Side-chain replacements in a minibinder against an Algoriphagus response regulator receiver domain

The target is a response regulator receiver domain-containing protein from Algoriphagus, and the sequence used may represent one domain of it.

Target sequence: MGHIHILLVEDNEGDILLMNEALLKRPSVKKVSIAKNGQDGIDFVNKEKSFQAAETPDLIILDINLPLKNGYEVLKALKGSEKTRMIPIIVFTTSSTIKDVDKSYEALANLFVSKPSNIEEIEQAVDSLERFWTGLIKLHSNPD

The binder is a helical miniprotein of 85 residues.

Starting binder sequence: MTNKERLEMIIDFAKDLKEKYETNPEKKDFHRLEYRTNLKGAIFRIKQVKEKVEKEKDKDEEFIKNMDEALEILEKLLEELEKDQ

In silico complex, binder last:
């Protein structure tokens, strides 16, 4: 049975659909929640506005290229708060944005990953990330 | 899965990223970013867990030792990466 609640912060409907399906196939994944913009992502984690009943995620997957409140603003907000800074954040970015990665924002993410662009890349990325979160997130959890 | 096995997975994942960085020169800057952030994130998380475990009433000394060994490996990898400019 899956134990990991993932919050996916992504505005592209096609990317949401494909990533959600790939994540839910993984045996470690309990639930995937979707925030379609940066502010909703912040409100979800803080259980504010329409998200007061939201379950705290164990892991956040964040597209850095979000409209309005961009991914760097989300990263800064969540890692700047004592209550939420402990939640691991995986940032999806593209090779074209690598030069623009501010080094101070680099230190805030737990992992930067090349954003997959097709089904095959999505499956490979999710398989690789499952190894990442199984080790890291569950460290000092109750033994199975 | 034991905590020792989880620490081994964390190290193995970092080494996979190291290999990816070393064998893919076309996307070297991106693979370097991916590898470096993984190393830093893993080190940070293990230190957080270690701090928590050290404060427990019946603290698990073997787990603390295993975490220290993992940190030594990861910190050495990070040091090596920082020299590779």
């Amino acid at each position: 049975m899956g134990h990991i609640h993932i919050l996916l912060v992504e505005d592209n409907e096609g990317d949401i659909l494909l990533m959600n399906e790939a994540l839910l196939k993984r045996p470690s994944v309990k639930k995937v929640s979707i925030a379609k913009n940066g502010q909703d992502g912040i409100d979800f984690v803080n259980k504010e506005k329409s998200f007061q009943a939201a379950e705290t995620p164990d892991l956040i997957i964040l597209d850095i290229n979000l409209p309005l409140k961009n991914g760097y603003e989300v990263l800064k907000a969540l890692k700047g708060s004592e209550k939420t800074r402990m939640i691991p954040i995986i940032v999806f970015t593209t090779s074209s944005t690598i030069k623009d990665v501010d080094k101070s924002y680099e230190a805030l993410a737990n992992l930067f990953v090349s954003k997959p662009s097709n089904i095959e890349e999505i499956e490979q990325a999710v398989d690789s990330l499952e190894r990442f979160w199984t080790g890291l997130i569950k460290l000092h959890s109750n033994p199975d | 899965m034991t905590n020792k096995e989880r620490l081994e997975m964390i190290i193995d994942f970092a080494k996979d990223l190291k290999e990816k960085y070393e064998t893919n020169p076309e996307k070297k800057d991106f693979h370097r970013l991916e590898y470096r952030t993984n190393l830093k994130g893993a080190i940070f998380r293990i230190k957080q867990v270690k701090e928590k475990v050290e404060k427990e009433k019946d603290k698990d000394e073997e787990f603390i030792k295993n975490m220290d060994e993992a940190l030594e490996i990861l910190e050495k990898l990070l040091e090596e990466l920082e020299k590779d400019q």

The site spans the target strand from L111 to S114, nearby I98 and E106, the helix carrying S128 to K138, and the tail that follows, including L139 and H140. The binder meets it mainly with helices 1 and 2. All structures and binding outcomes described here are computational predictions, not measurements. Each mutant is built on and compared with the parent sequence, meaning the best design up to that point.

Mutant 1. The replacement is N3→R in helix 1. Binder N3 rests against target L139 and hydrogen-bonds to the backbone of H140. When this replacement is put into the binder, predicted affinity for the target holds. R3 only grazes target L139, H140 and S141, while binder M1 and R6 form new hydrogen bonds to the backbone of the target's tail. Binder V53 and F63 lose contact with target H140. The gains and losses probably offset each other, and the parent stays.

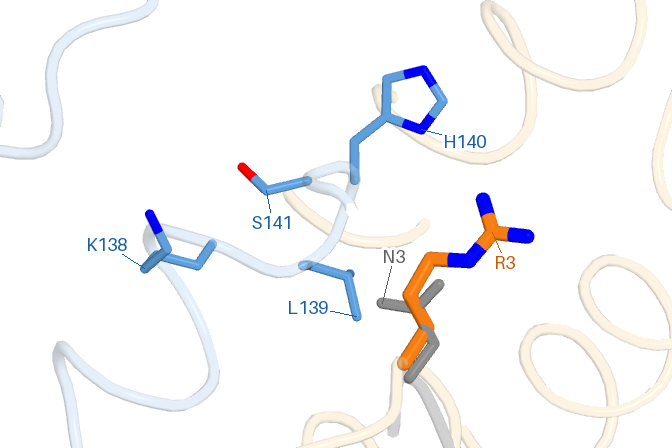
Binder N3→R is shown with the old side chain in gray, the new one in orange, and target K138, L139, H140 and S141 in blue. Dashes in these pictures mark polar contacts in a single prediction; the discussion ignores those that don't recur across predictions.

Mutant 2. Two replacements are made, L7→A and E56→D. Binder L7 lies against target L139, and binder E56, in a loop, hydrogen-bonds to target H140. With both applied, binding should persist essentially unchanged. A7 hardly reaches L139, and the shorter D56 makes no lasting contact. Binder M67 now meets L139, however, and binder R6 adds hydrogen bonds to the tail backbone, which may compensate. Neither replacement is carried forward.

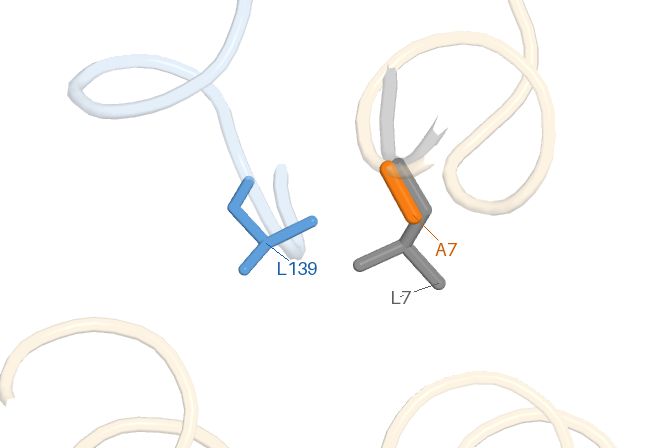
Binder L7→A is shown beside target L139.

Mutant 3. This mutant combines N3→E and T37→K. Binder N3 contacts target L139 and H140. Binder T37, in helix 2, sits against target E106, L111 and F112 and hydrogen-bonds to the F112 backbone. The predicted verdict is reduced binding. The complex cannot be modelled reliably, so the new contacts are unknown. A long, charged lysine may fit poorly against the partly nonpolar strand, but its effect cannot be separated from that of E3. The parent is retained.

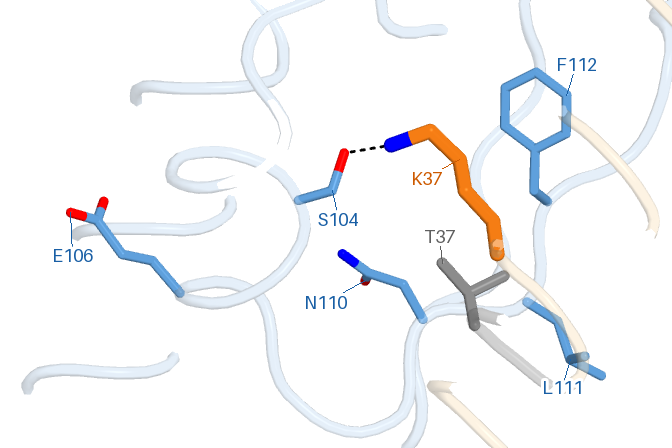
Binder T37→K is shown with target S104, E106, N110, L111 and F112.

Mutant 4. The replacement is N38→Y in helix 2, where the asparagine contacts only target L111. Relative to the parent sequence, the variant's predicted affinity is higher. Y38 keeps L111 and also reaches target F132. Binder A42 comes into contact with target L136, although binder M9 loses target R131. The aromatic ring probably covers this hydrophobic patch better than a short polar amide does. The mutant becomes the parent sequence.

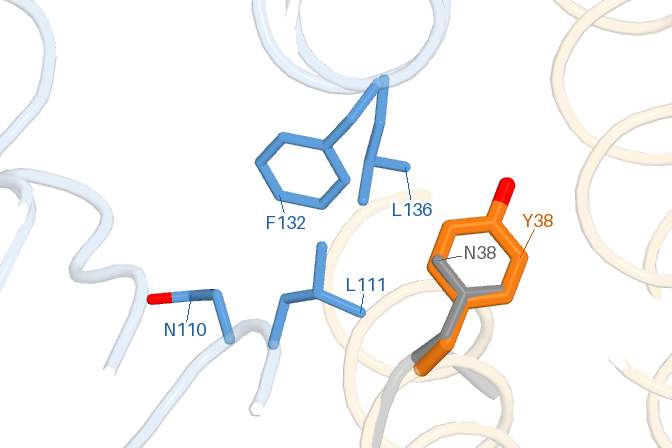
Binder N38→Y is shown with target N110, L111, F132 and L136.

Mutant 5. The replacement is G41→Y, one helical turn further along, where glycine makes no stable contact with the target. When tyrosine is put here, predicted affinity rises. Y41 lies against target P88, N110, F132 and L136. Binder Y38 extends to target L136 and binder F44 to target M86, while binder M9 regains target R131 and binder K52 loses target H140. The ring appears to fill space that glycine leaves empty, and removing a glycine may also steady the helix. The parent now carries both Y38 and Y41.

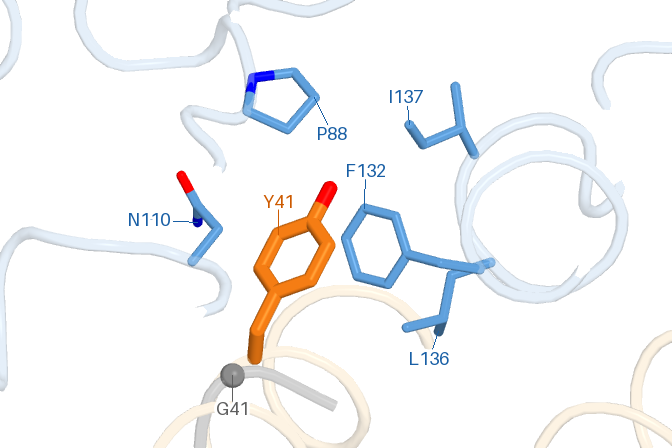
Binder G41→Y is shown with target P88, N110, F132, L136 and I137.

Mutant 6. The replacement is F44→I in helix 2. Binder F44 touches target M86. When it is applied, the modelled interaction should remain about as strong. I44 has no persistent partner on the target, which suggests that the M86 contact is peripheral and contributes little. The parent is kept.

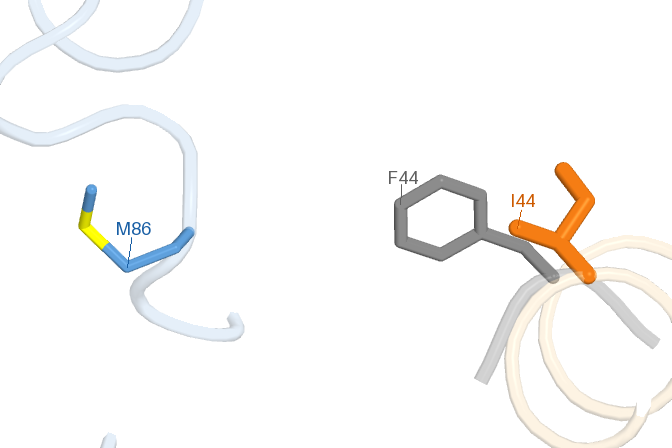
Binder F44→I is shown beside target M86.

Mutant 7. The replacement is R6→D in helix 1. Binder R6 hydrogen-bonds to the backbone of target T134 and lies along G135, K138 and L139. The predicted verdict is sharply reduced binding. D6 only brushes this stretch, and binder N3 loses target L139, although binder F13 gains target F132. Arginine can donate hydrogen bonds to the exposed carbonyls at a helix end, where positive charge is generally favorable. Aspartate is short and negative, and the nearby target K138 apparently does not make up for that. R6 is retained.

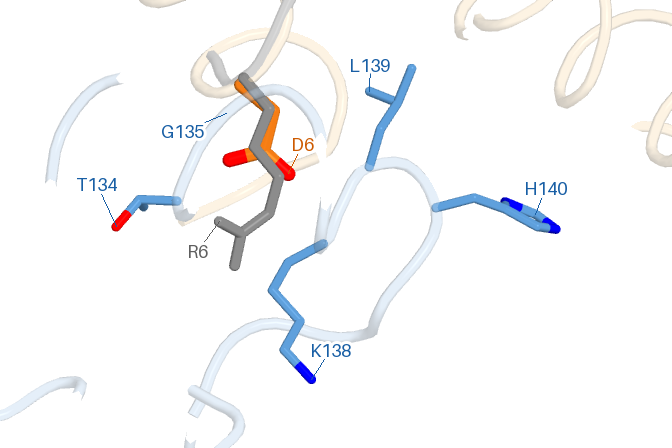
Binder R6→D is shown with target T134, G135, K138, L139 and H140.

Mutant 8. The replacement is I10→K, also in helix 1. Binder I10 sits against target G135 and L136. Compared with the parent, this variant has much lower predicted affinity. No dependable bound arrangement emerges, so contacts cannot explain the result. One plausible reason is that a long, charged side chain has neither room nor a partner against this close, nonpolar surface. The replacement is discarded.

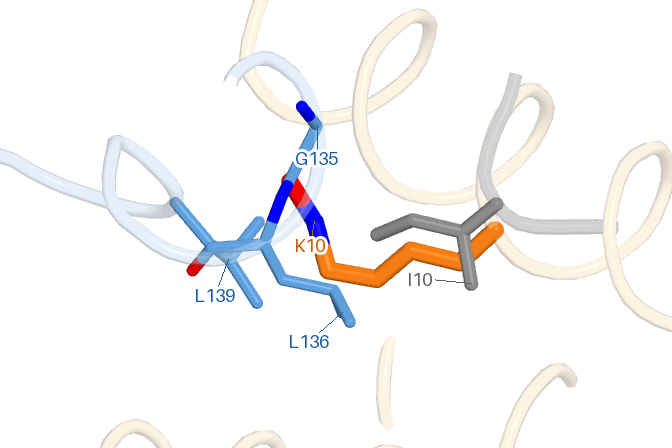
Binder I10→K is shown with target G135, L136 and L139.

Mutant 9. The replacement is F30→I in helix 2. Binder F30 contacts target T93, I98, V113 and S114. With isoleucine in the binder, predicted affinity stays level. I30 keeps T93, I98 and S114 and exchanges V113 for T94. Binder E34 picks up target V113 and a hydrogen bond to the S114 backbone, while binder T37 trades its contacts with target N110 and L111 for a hydrogen bond to the F112 backbone. This patch seems to accept either an aromatic or an aliphatic group. The parent keeps F30.

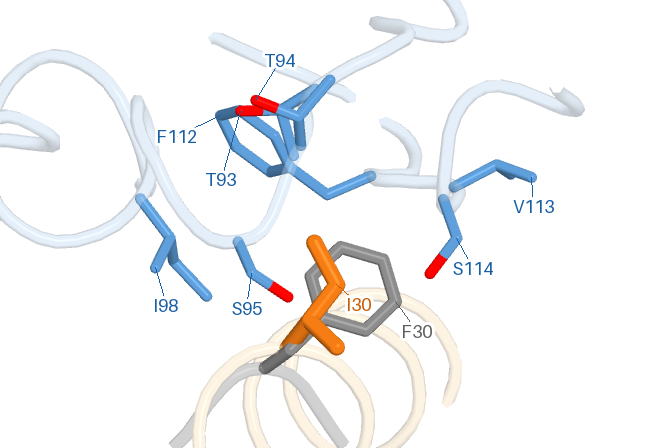
Binder F30→I is shown with target T93, T94, I98, V113 and S114.

Mutant 10. The replacement is F63→L in helix 3. Binder F63 rests on target L139 and H140. Once it is applied, binding is expected to be largely unchanged. L63 retains only H140, and binder K52 regains that residue, with some reshuffling around binder T37 and R45. A smaller hydrophobic side chain appears sufficient beside the target's tail. The parent does not change.

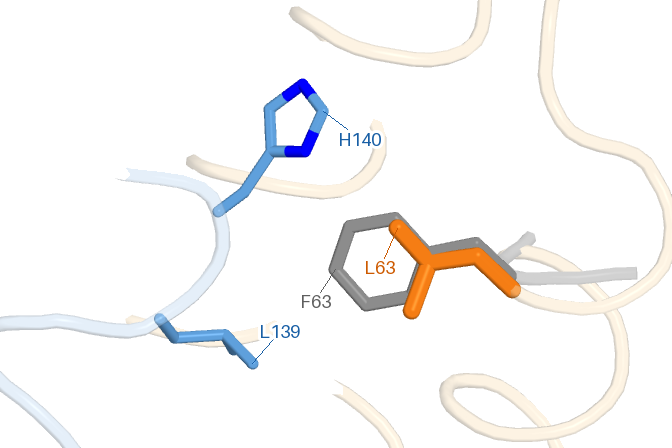
Binder F63→L is shown with target L139 and H140.

Mutant 11. Two replacements are made, I10→T and T37→V. Binder I10 contacts target G135 and L136, and binder T37 now lies against target N110, L111 and F112. The predicted verdict is greatly improved binding. T10 touches its neighbors only lightly, whereas V37 keeps the threonine's contacts and adds target E106. Binder M9 gains target G135 and binder Y41 gains target I137, although binder Y38 loses target L136. Valine has a methyl group in place of threonine's hydroxyl, which may suit the strand, and the smaller T10 may let helix 1 settle closer. Neither replacement is tested alone, so the gain belongs to the pair. Both enter the parent sequence.

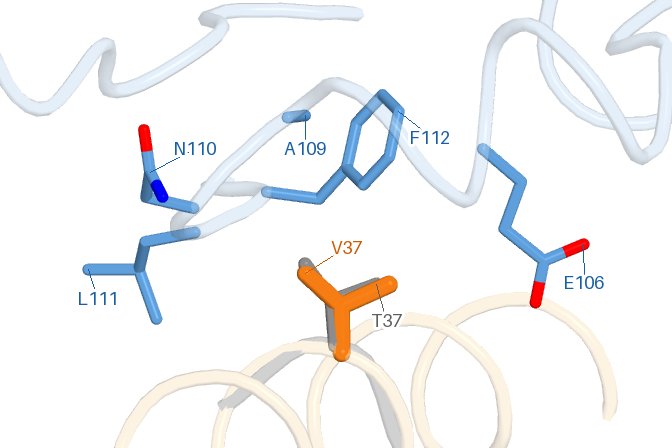
Binder T37→V is shown with target E106, A109, N110, L111 and F112.

Mutant 12. The replacement is E34→D in helix 2. Binder E34 makes only glancing contact with target F112 and V113. Against the parent, the variant's predicted affinity is far lower. D34 sits against F112, and there are other small gains, but binder Y41 loses target I137. These shifts do not account for so large a drop. The shorter side chain may hold its charge too near the strand, and aspartate also favors helices less than glutamate does. E34 stays.

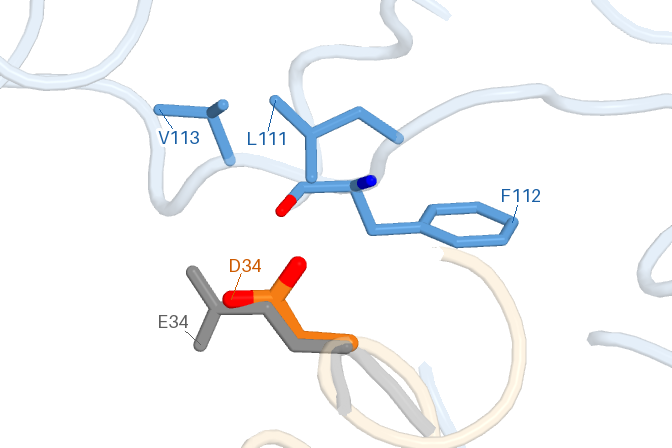
Binder E34→D is shown with target L111, F112 and V113.

Mutant 13. The replacement is R36→N in helix 2. Binder R36 forms a salt bridge with target E106. When asparagine takes its place, predicted affinity holds. N36 scarcely reaches E106, and the salt bridge is gone. The ion pair is probably exposed to water, where such interactions often add little. The parent keeps R36.

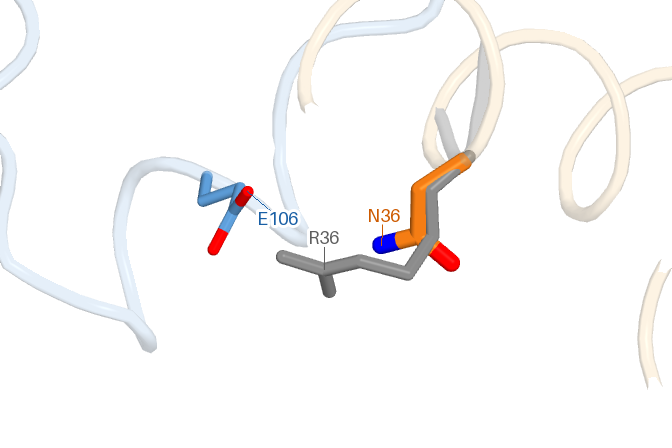
Binder R36→N is shown beside target E106.

Mutant 14. This mutant combines N3→L and M9→L. Binder N3 contacts target L139 and hydrogen-bonds to the H140 backbone, and binder M9 spans target R131, T134 and G135. With both applied, the modelled interaction weakens. L3 cannot form the side-chain hydrogen bond and only skims the tail, while L9 misses G135. Binder T10 gains contact with target G135 and L136, but binder Y41 loses target I137. Either the missing polar group or the loss of methionine's flexible reach could be responsible. Neither replacement is adopted.

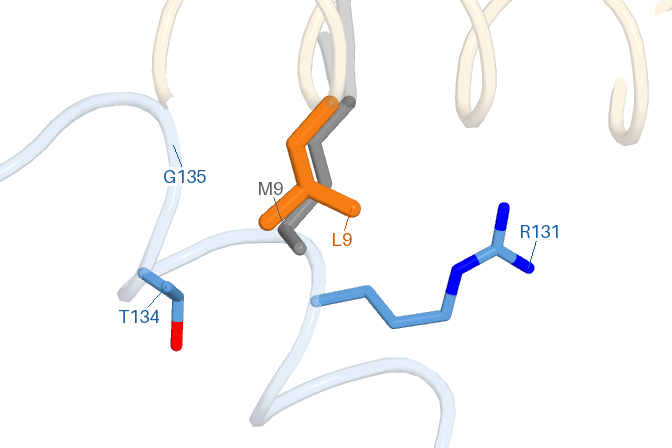
Binder M9→L is shown with target R131, T134 and G135.

Mutant 15. The replacement is E34→W, at the binder position that lightly touches target F112 and V113. The predicted verdict is strongly reduced binding. W34 lies against V113, but binder M9 loses target R131 and G135, suggesting that the bulky ring disturbs the seating of helix 1. Both a shorter and a larger residue fare badly here, so glutamate's slender, flexible chain may matter more than its sparse contacts imply. The parent is retained.

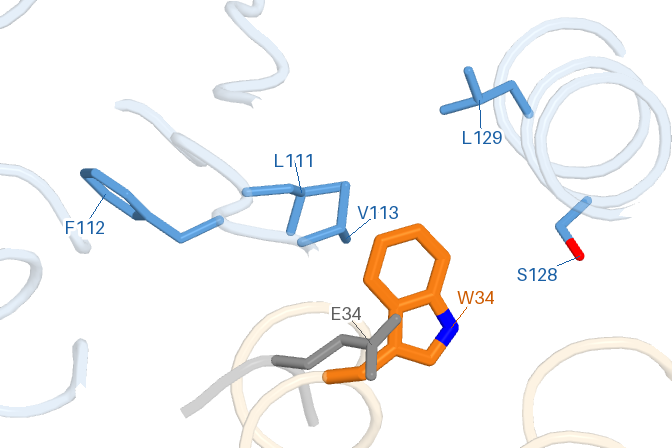
Binder E34→W is shown with target L111, F112, V113, S128 and L129.

Mutant 16. The replacement is Y38→A. Binder Y38 covers target L111 and F132. Relative to the parent, predicted affinity for this variant is much lower. A38 hardly touches L111 and no longer reaches F132. Binder F13 shifts from target R131 to L111, and binder Y41 loses target I137. Together with mutant 4, this suggests that the patch needs a large side chain, which neither alanine nor asparagine provides. Y38 remains.

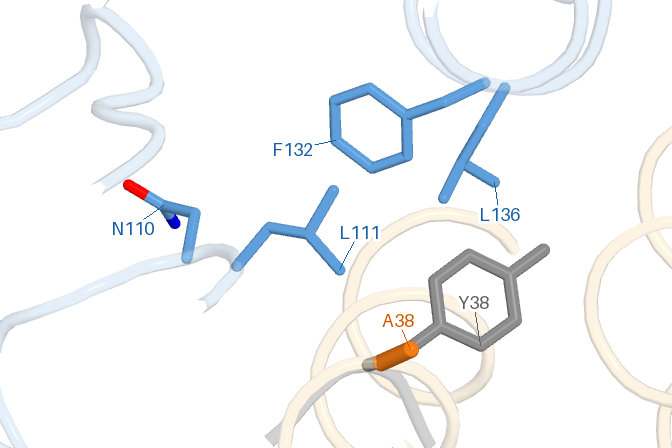
Binder Y38→A is shown with target N110, L111, F132 and L136.

Mutant 17. Two replacements are made, V53→A and M67→L. Binder V53 touches target H140, and binder M67, in helix 3, has no consistent target contact. When both are put into the binder, predicted affinity is about the same. A53 loses H140 and just grazes target S141, while L67 brushes target L139. Both positions probably lie at the margin of the interface, although opposing effects cannot be excluded. The parent stays.

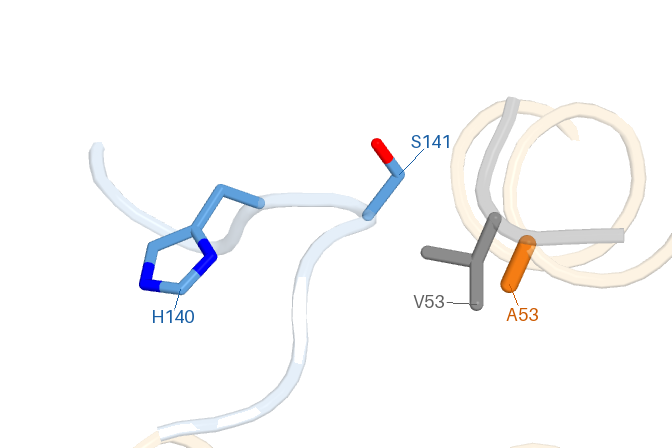
Binder V53→A is shown with target H140 and S141.

Mutant 18. The replacement is A42→L in helix 2. Binder A42 sits against target L136. When it is applied, binding is expected to weaken greatly. L42 still contacts L136, and binder T10 gains target G135 and L136. However, binder R45 loses its hydrogen bond to the L136 backbone, binder Y41 loses target I137, and binder M9 loses target G135. The larger side chain probably acts as a wedge in a space that alanine already fills. A42 is kept.

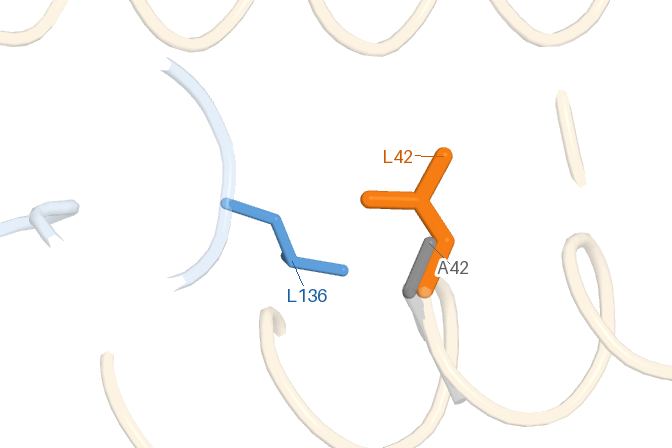
Binder A42→L is shown beside target L136.

Mutant 19. This mutant combines Y41→L and F63→Q. Binder Y41 contacts target N110, F132, L136 and I137, and binder F63 contacts target L139 and H140. The predicted verdict is greatly reduced binding. L41 retains only F132, Q63 makes slight contact with H140, and binder M9 loses target R131 and G135. Loss of the tyrosine's broad coverage would be consistent with mutant 5. Glutamine at position 63 is not tested alone, though, and may also contribute. The parent is unchanged.

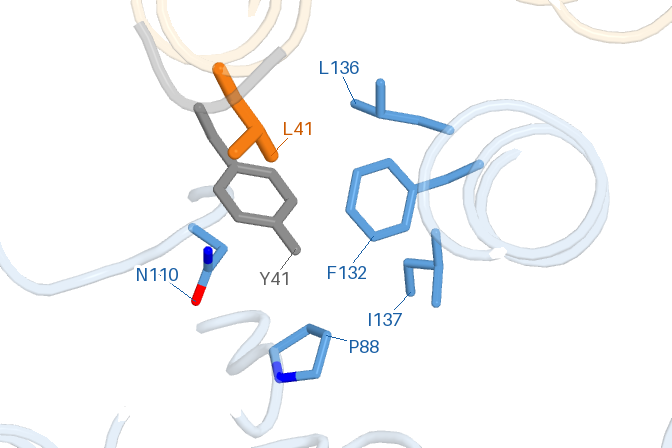
Binder Y41→L is shown with target P88, N110, F132, L136 and I137.

The best design overall is mutant 11, which differs from the start by I10→T, T37→V, N38→Y and G41→Y. Its predicted binding is far better than that of the starting design, and its interface is modelled with confidence.

Final binder sequence: MTNKERLEMTIDFAKDLKEKYETNPEKKDFHRLEYRVYLKYAIFRIKQVKEKVEKEKDKDEEFIKNMDEALEILEKLLEELEKDQ

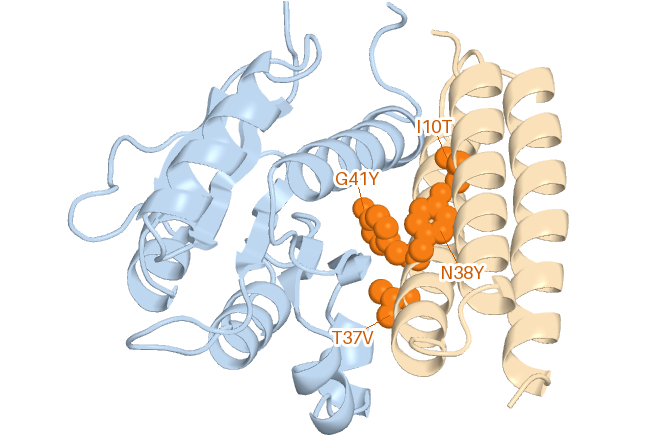
The final complex is shown with the target in pale blue, the binder in pale orange, and the side chains that differ from the start as orange spheres.

The predictions favor a binder that covers the target's hydrophobic surface at L111, F132, L136 and I137 with large aromatic side chains, here tyrosines at binder positions 38 and 41. Around them they favor compact residues: alanine at 42 and, as a pair, threonine at 10 and valine at 37. They also favor arginine at 6, with its reach to the backbone at the end of the target helix, and glutamate at 34 beside the strand. The margins appear more tolerant, since binder positions 30 and 63 accept smaller hydrophobic groups, and the contacts with target M86 and the salt bridge to target E106 can be lost at little predicted cost. The changes to avoid, on these predictions, are aspartate at 6, lysine at 10, aspartate or tryptophan at 34, a small residue at 38 and added bulk at 42. Lysine at 37 and leucine at 41 are also suspect, although each is tested only alongside another replacement.